Mutating a nanobody against a DUF1652 protein

A phenylalanine on one of the target's helices lay at the heart of this binding site, near a proline, a leucine and the first few residues of the chain. The target was a DUF1652 domain-containing protein from Pseudomonadaceae, and the binder was a nanobody. All structures here were computed, and every effect on binding was inferred from those models rather than measured.

Target sequence: MAKIRFLDAAALLYNYFQPLVVQVSLQSPTSMVVRLSEKESETSLEVRDIPCRTSLTPTEVFAIIEQIEARIRLDKPELFNRHCVNKARLP

Starting nanobody: QVQLQESGGGLVQAGGSLRLSCVASGRTISNDINVWFRQAPGKERKFVAAIWEDSGDAAESVKGRFTISRDNAKNTVHLQMNSLKPEDTAVYYCHSVDLPGNQFYWGKGTQVTVSS

Predicted structure:
């Protein structure tokens, strides 16, 4: 499977989770913390231990997305409004 | 206007096969990441398979049974689904990611129902 550079994978994450604000920071050489928050609210969630590599396959990126979604649903489901973030751009 | 239109869904017995198609109009999708998702009733949308640069892969839960492919001449993405199980019942959505353009496109979905 062809690989996406980390910056392009990060851009995909940012776009996928709109309108949530996504911030990434390094936790270790191979892991990162992803923070999701609502722009007009103080509600946020940090998801730790997300794999961080210089390149990722599309399958790996979507696996990371699913890991983040599972944590949102478990810990801060209010960040998932009734307009599911993975349904942005649907008619 | 960019549109993705899925087809090929329906009712099938367990162990059967279906082939989904997603025809794109308004842009050429051969340089996009082309993705299939599915959403079962009351559940979150889940990744199924992706193809990029002529190389495809599938989620572990469907690997070996589902194969993604692309027909660039017809601007169409396919999902071949074999050995179908009741847990594969879902609405299947076509998705296309334009990385350089930072744009995401979604289809309207096609229902797949697998009876036992």
């Amino acid at each position: 499977m062809a690989k996406i550079r980390f910056l392009d994978a990060a851009a995909l994450l940012y776009n996928y989770f709109q309108p949530l604000v996504v911030q990434v920071s390094l936790q270790s050489p191979t892991s990162m913390v992803v923070r999701l928050s609502e722009k007009e609210s103080e509600t946020s969630l940090e998801v730790r231990d997300i794999p961080c590599r210089t390149s990722l396959t599309p399958t790996e990126v979507f696996a990371i997305i699913e890991q983040i979604e599972a944590r949102i649903r478990l810990d801060k489901p209010e960040l998932f409004n009734r307009h599911c973030v993975n349904k942005a751009r649907l008619p | 206007q960019v549109q993705l239109q899925e087809s090929g869904g329906g009712l099938v017995q367990a162990g059967g096969s279906l082939r989904l198609s997603c025809v794109a109009s308004g842009r050429t999708i051969s340089n996009d990441i082309n993705v299939w998702f599915r959403q079962a009733p009351g559940k979150e949308r889940k990744f199924v398979a992706a193809i990029w640069e002529d190389s495809g892969d599938a989620a572990e839960s469907v690997k070996g049974r589902f194969t993604i492919s692309r027909d660039n001449a017809k601007n169409t993405v396919h999902l071949q689904m074999n050995s179908l199980k009741p847990e594969d019942t879902a609405v299947y959505y076509c998705h296309s990611v334009d990385l350089p353009g930072n744009q995401f496109y979604w289809g309207k979905g096609t229902q797949v129902t697998v009876s036992s």

Residues are numbered sequentially along each chain, not by an antibody scheme. At the start, nanobody Val35, Phe37 and Phe47 gathered around target Phe62, while framework Glu44 formed a salt bridge with target Arg73. Each variant was compared with the working design, the best so far, and all mutations were in the nanobody.

The first variant combined Ile33Tyr in CDR1 with Ile51Asp in CDR2. Ile33 had rested against target Ile4 and Pro58, and Ile51 had only grazed target Met1. Predicted binding was greatly reduced, and no reliable complex emerged. A hydroxyl in a nonpolar patch could have been responsible, as could a charge at a position that usually faces the nanobody's core.

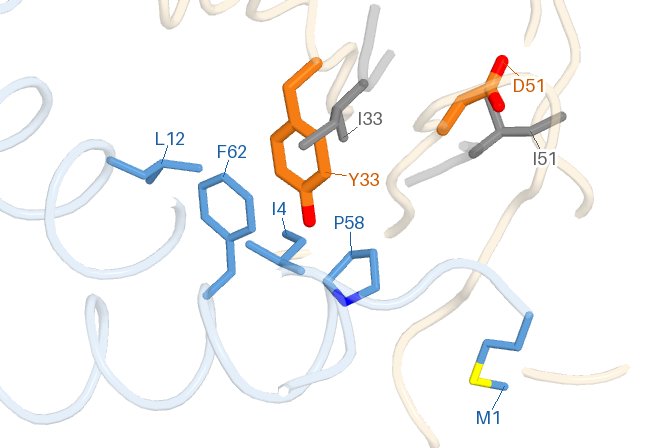
Ile33Tyr and Ile51Asp near target Ile4, Pro58 and Phe62, with old side chains gray, new ones orange and target residues blue. Throughout, dashed lines are the polar contacts of just the one model drawn; the text goes by what most predictions agree on, which may be fewer bonds.

Gly56Ala added a methyl group to a CDR2 residue that scarcely reached target Met1. Predicted binding was essentially unchanged. Alanine made the same marginal contact, so it apparently had little to offer, and glycine stayed.

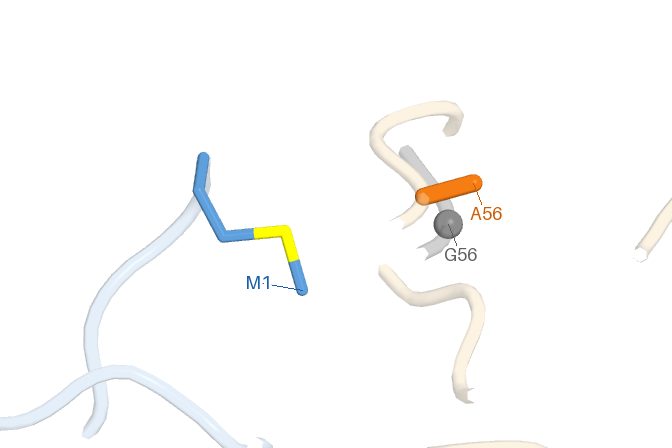
Gly56Ala beside target Met1.

Phe104Ile replaced a CDR3 ring that lay against target Leu12, Asn15 and Tyr16. The modelled interaction held about level, and the mutation was not kept. Isoleucine retained Asn15 and Tyr16 but lost Leu12, while nanobody Trp106 picked up Tyr16, perhaps compensating.

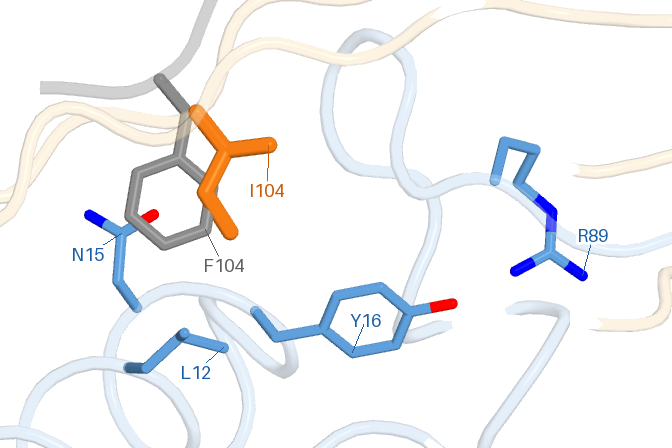
Phe104Ile with target Leu12, Asn15 and Tyr16.

Trp52Tyr and Ser55Glu came together in CDR2. Trp52 had covered target Ala2, Lys3, Ile4 and Pro58, and Ser55 had touched target Met1. The modelled interaction got stronger, and this became the working design. Tyr52 kept all but Lys3, and Glu55 hydrogen-bonded to the backbone of Met1 and Ala2. Glutamate's longer reach may have helped secure the target's N-terminus, although the pair did not reveal which mutation mattered.

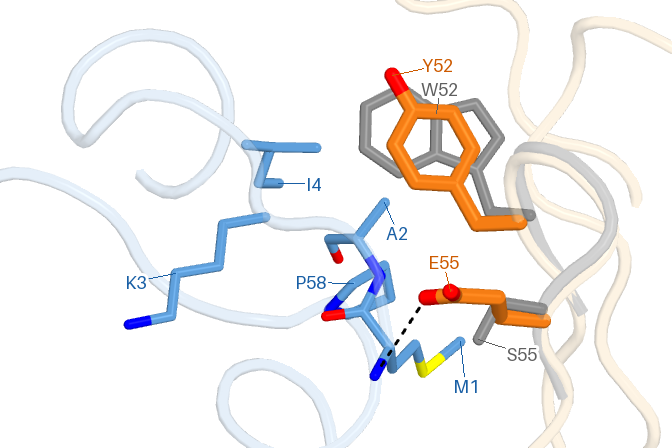
Trp52Tyr and Ser55Glu along target Met1 to Ile4 and Pro58.

Ile33Tyr was then paired with Val97Ile in CDR3. Ile33 had contacted target Ile4 and Pro58, and Val97 target Leu12. This variant was far inferior by the computed score. The nanobody shifted: Tyr33 held only Ile4, Ile97 stayed on Leu12, and nanobody Tyr52 lost its contacts with target Ala2, Ile4 and Pro58. The added bulk may have displaced the binder, and tyrosine at 33 had now featured in two large setbacks, though never alone.

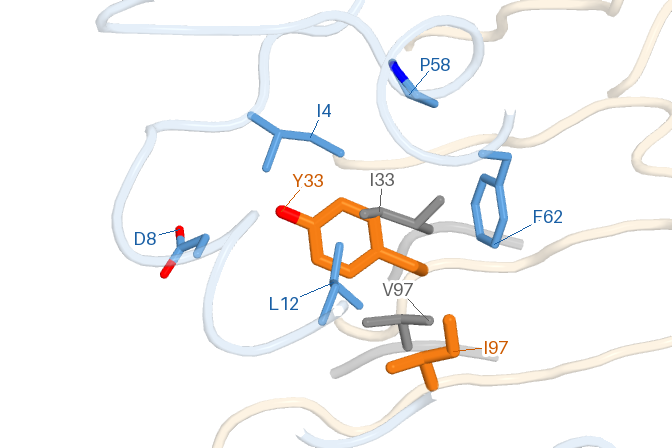
Ile33Tyr and Val97Ile among target Ile4, Leu12, Pro58 and Phe62.

Ile33Val shortened the side chain on target Ile4 and Pro58, while Leu99Phe enlarged a CDR3 residue on target Ile4 and Asp8. Predicted binding was reduced. Val33 kept only Pro58, whereas Phe99 added target Leu12 to its contacts. A plausible reading was that valine left a gap that the new ring could not make up for.

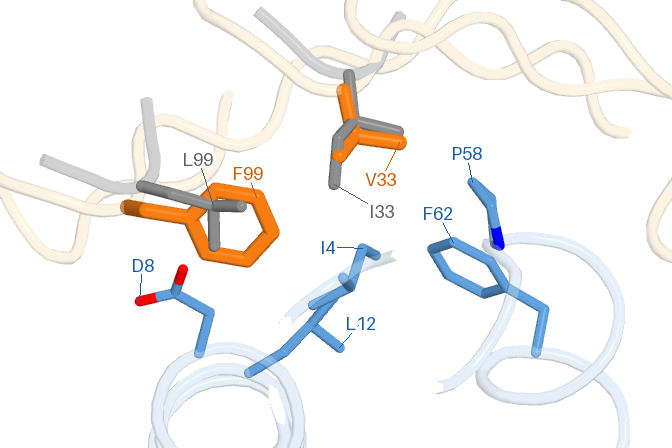
Ile33Val and Leu99Phe near target Ile4, Asp8, Leu12 and Pro58.

Ile33Pro was combined with Asp57Leu in CDR2. Ile33 had sat on target Ile4 and Pro58, and Asp57 against target Thr59. The modelled interaction got much weaker, with no dependable pose. Proline restricts the backbone, and leucine cannot hydrogen-bond through its side chain to a threonine, so either could have done the damage.

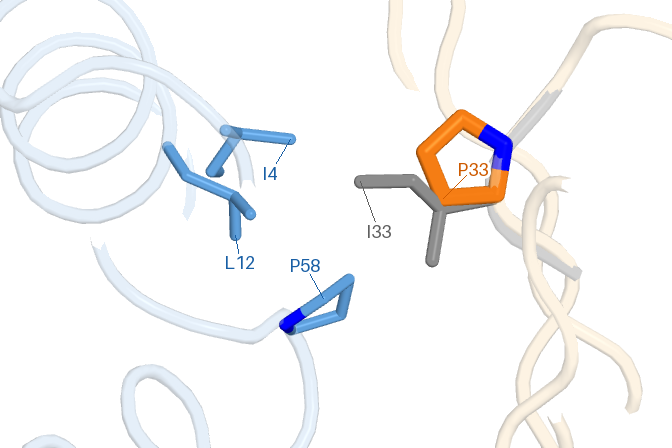
Ile33Pro, overlaid on the earlier design's pose, with target Ile4, Leu12 and Pro58.

Ile33Leu changed only the branching of the residue that met target Ile4 and Pro58. Predicted binding improved, and the mutation joined the working design. Leu33 gave up Ile4 but kept Pro58 and reached target Leu12 and Phe62. Branching farther from the backbone probably placed the same nonpolar volume deeper between the target's helices.

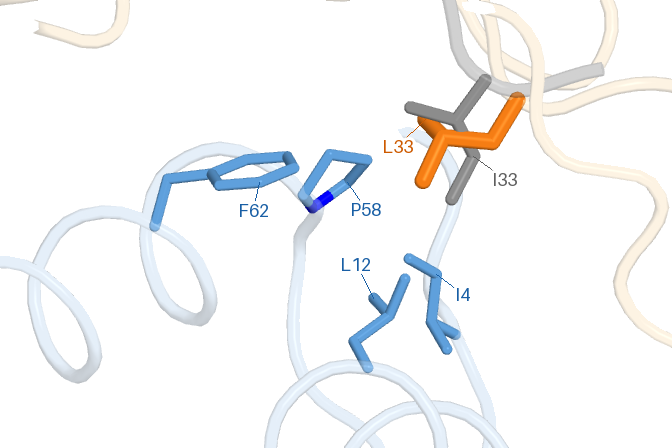
Ile33Leu among target Ile4, Leu12, Pro58 and Phe62.

Phe104Met put a flexible chain in place of the ring, which in this model touched target Leu12 and Asn15. The computed score barely moved, and phenylalanine remained. Met104 lay on Asn15 and target Tyr16. As with isoleucine, a nonaromatic hydrophobic residue seemed adequate here.

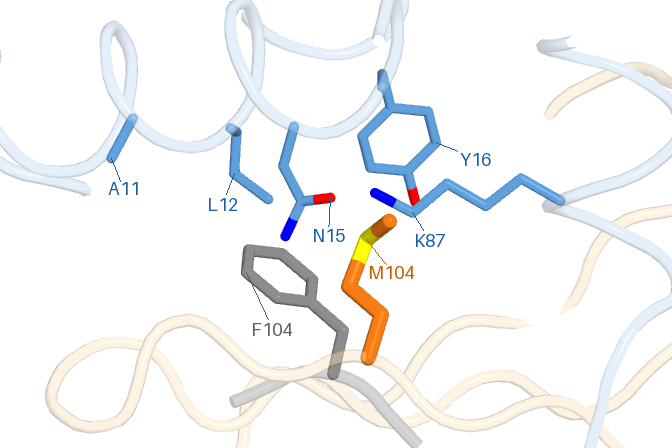
Phe104Met with target Leu12, Asn15 and Tyr16.

Glu55Ser restored the original residue where glutamate had touched target Met1 and Ala2 and hydrogen-bonded to the Ala2 backbone. Predicted binding stayed about the same, so Glu55 was retained. Serine touched only Met1. The hydrogen bond was evidently dispensable in this setting, perhaps because water competes well for an exposed chain end.

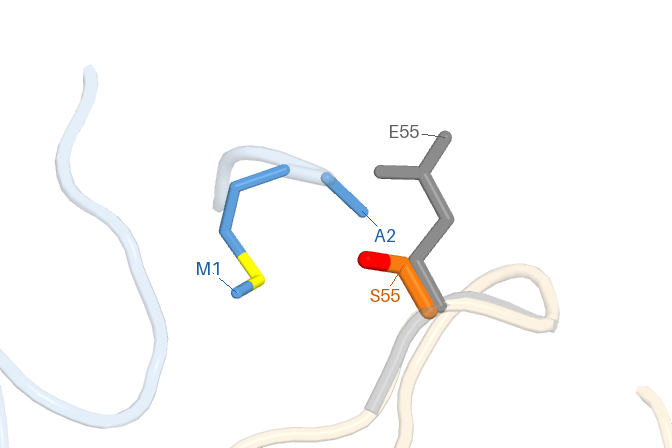
Glu55Ser beside target Met1 and Ala2.

Tyr52Trp came with Asp57Lys. Tyr52 had leaned on target Lys3 and Ile4, while Asp57 had touched target Met1 and hydrogen-bonded to target Thr59. Predicted binding fell sharply. Trp52 covered target Ala2, Ile4 and Pro58, and Lys57 met Thr59 without the hydrogen bond. Nanobody Phe47 also lost Thr59 and its backbone bond to target Glu66. Tryptophan had been accommodated at the start, making the long, positive lysine the likelier cause.

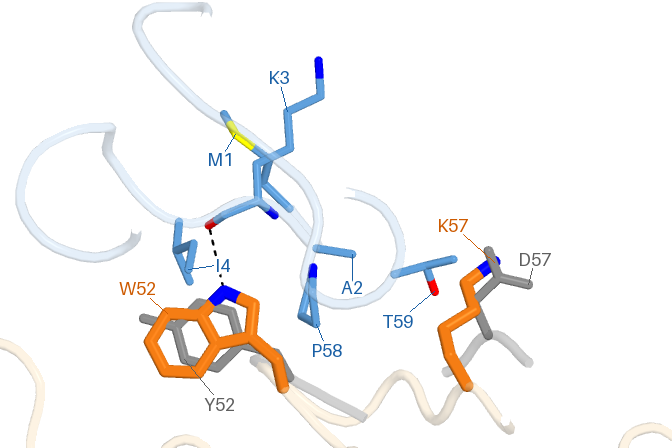
Tyr52Trp and Asp57Lys near target Ala2, Ile4, Pro58 and Thr59.

Ala50Ser added a hydroxyl to a CDR2 residue that only brushed target Met1 and Pro58. The modelled interaction was neither clearly stronger nor weaker, and alanine stayed. Serine remained at the fringe of Pro58 and target Thr59, apparently without a hydrogen-bonding partner on the target.

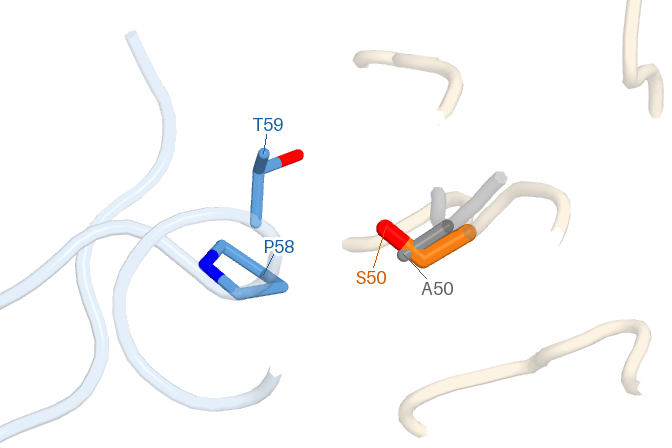
Ala50Ser beside target Pro58 and Thr59.

Tyr52Trp and Glu55Ser together undid the earlier CDR2 changes. Tyr52 had contacted target Lys3 and Ile4, and Glu55 target Met1 and Ala2. The variant was about equal by the computed score and was not adopted. Trp52 spread over Ala2, Ile4 and target Pro58 and hydrogen-bonded to the Lys3 backbone, while Ser55 made little contact. With Leu33 present, the earlier advantage of tyrosine and glutamate was no longer evident. The result also pointed to Asp57Lys as the source of the loss when it accompanied Tyr52Trp.

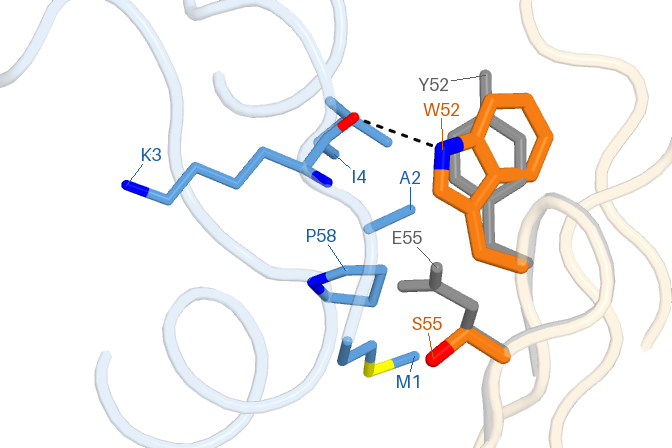
Tyr52Trp and Glu55Ser along target Met1 to Ile4 and Pro58.

Leu33Phe and Leu99Phe introduced two rings. Leu33 had touched target Leu12, Pro58 and Phe62, and Leu99 target Ile4, Asp8 and Leu12. The variant was superior by the computed score and became the working design. Phe33 kept the leucine's partners and added Ile4, while Phe99 lay on Asp8 and Leu12. Nanobody Phe47, Ala50 and Asp57 closed onto Pro58, as nanobody Tyr52 drew away from target Lys3 and Ile4. The rings probably filled the hydrophobic patch more completely, though neither could be credited alone.

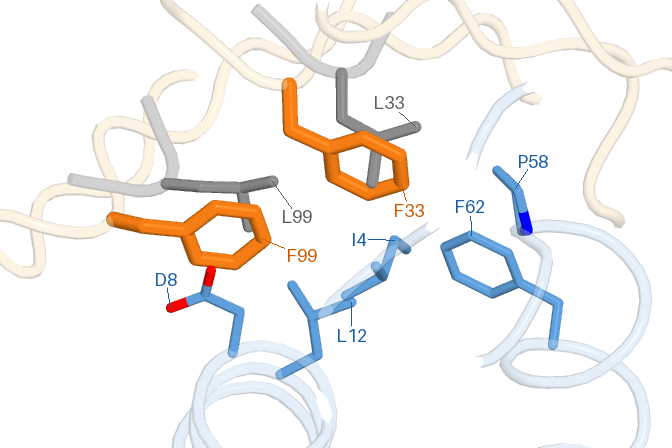
Leu33Phe and Leu99Phe among target Ile4, Asp8, Leu12, Pro58 and Phe62.

Asp57Glu was paired with Phe99Leu. Asp57 had rested on target Pro58 and hydrogen-bonded to both the backbone and side chain of target Thr59, while Phe99 had covered target Asp8 and Leu12. Predicted binding was greatly reduced, and the complex could not be placed with confidence. Glutamate kept the charge, but its extra carbon may have spoiled the hydrogen-bond geometry. Losing the ring at 99 may also have contributed.

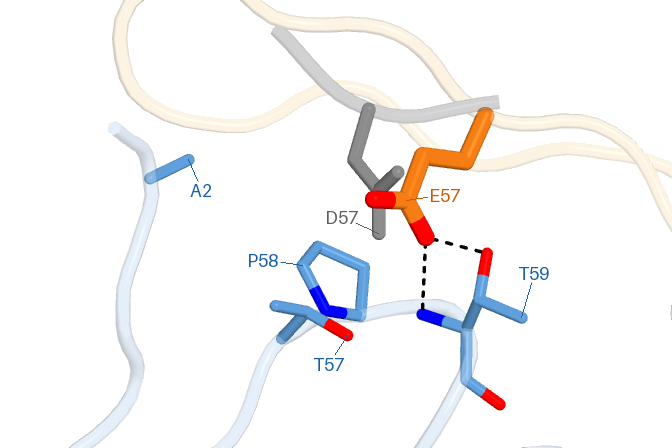
Asp57Glu near target Thr57, Pro58 and Thr59.

Phe33Trp enlarged the ring nestled among target Ile4, Leu12, Pro58 and Phe62. The modelled interaction became far weaker, leaving no credible pose. Because this mutation came alone, it suggested a size limit: the space that accepted phenylalanine was probably too tight for an indole.

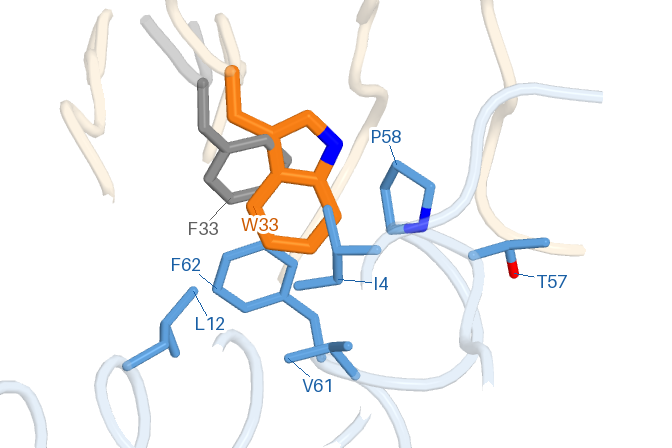
Phe33Trp among target Ile4, Leu12, Pro58 and Phe62.

Tyr52Leu and Phe99Leu removed two rings. Tyr52 by now only skimmed target Ala2, Lys3 and Asp8, while Phe99 lay on Asp8 and target Leu12. Predicted binding dropped steeply. Leu52 touched Ala2 and Leu99 kept both partners, so local contacts did not explain the loss. Elsewhere, nanobody His95 lost its hydrogen bond to target Tyr16, and nanobody Phe47 and Arg45 left target Pro58 and Leu90, respectively. One or both rings may have helped seat the whole binder.

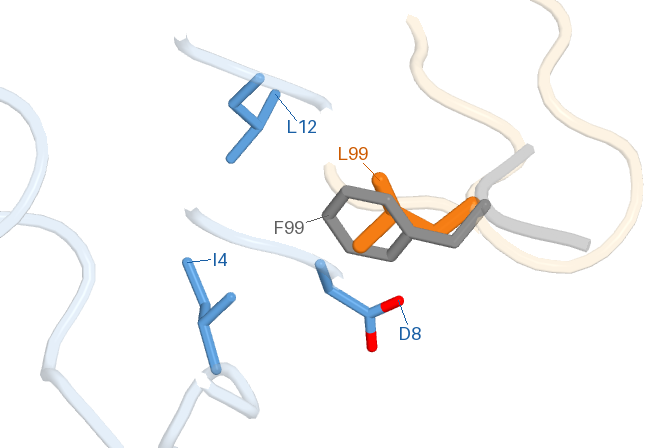
Phe99Leu with target Ile4, Asp8 and Leu12.

Asp57Glu was also combined with Phe104Glu. Asp57 had gripped target Pro58 and Thr59, and Phe104 had covered target Leu12, Asn15 and Tyr16. The computed score was far inferior, and no trustworthy pose was found. A carboxylate was probably a poor match for the largely nonpolar surface under 104, but Asp57Glu had already featured in a similar loss, so the cause remained uncertain.

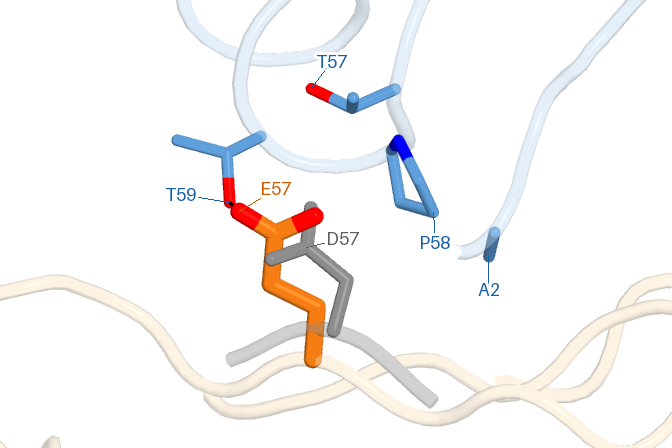
Asp57Glu near target Thr57, Pro58 and Thr59.

The best design overall carried Ile33Phe, Trp52Tyr, Ser55Glu and Leu99Phe. Its predicted binding was greatly improved over the start, and its interface was modelled with confidence.

Final nanobody: QVQLQESGGGLVQAGGSLRLSCVASGRTISNDFNVWFRQAPGKERKFVAAIYEDEGDAAESVKGRFTISRDNAKNTVHLQMNSLKPEDTAVYYCHSVDFPGNQFYWGKGTQVTVSS

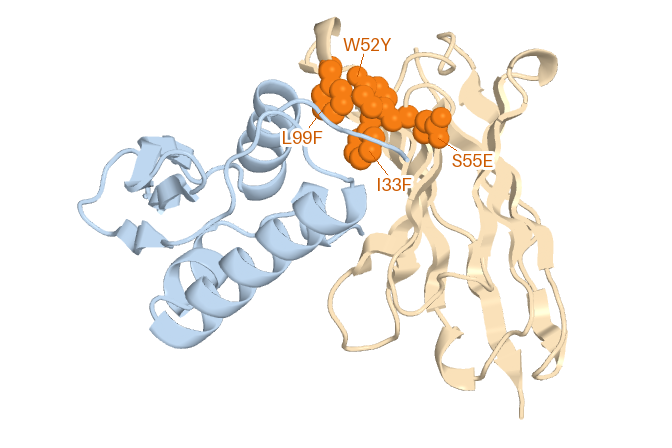
The whole final complex, with the target pale blue, the nanobody pale orange and side chains that differ from the start as orange spheres.

Against this target, the predictions favored a closely fitted nonpolar side chain at nanobody position 33, facing target Ile4, Leu12, Pro58 and Phe62. Leucine surpassed isoleucine, and phenylalanine did best, together with Phe99 over target Asp8 and Leu12. Tryptophan at 33 was strongly disfavored, and variants carrying tyrosine, valine or proline there also lost ground, each alongside another mutation. The models also favored keeping the short Asp57 against target Thr59, since every variant that replaced it fared much worse, though none changed it alone.

Nanobody Val35, Phe37 and Phe47 around target Phe62, His95 at target Tyr16 and Glu44 at target Arg73 completed the predicted interface but were never varied. Position 52 accepted tyrosine or tryptophan, position 104 accepted several hydrophobic residues, and modest changes at 50, 55 and 56 mattered little on their own. The predictions argued for avoiding an overfilled or underfilled central patch and, more tentatively, new charges at 51 or 104 and the joint loss of the rings at 52 and 99.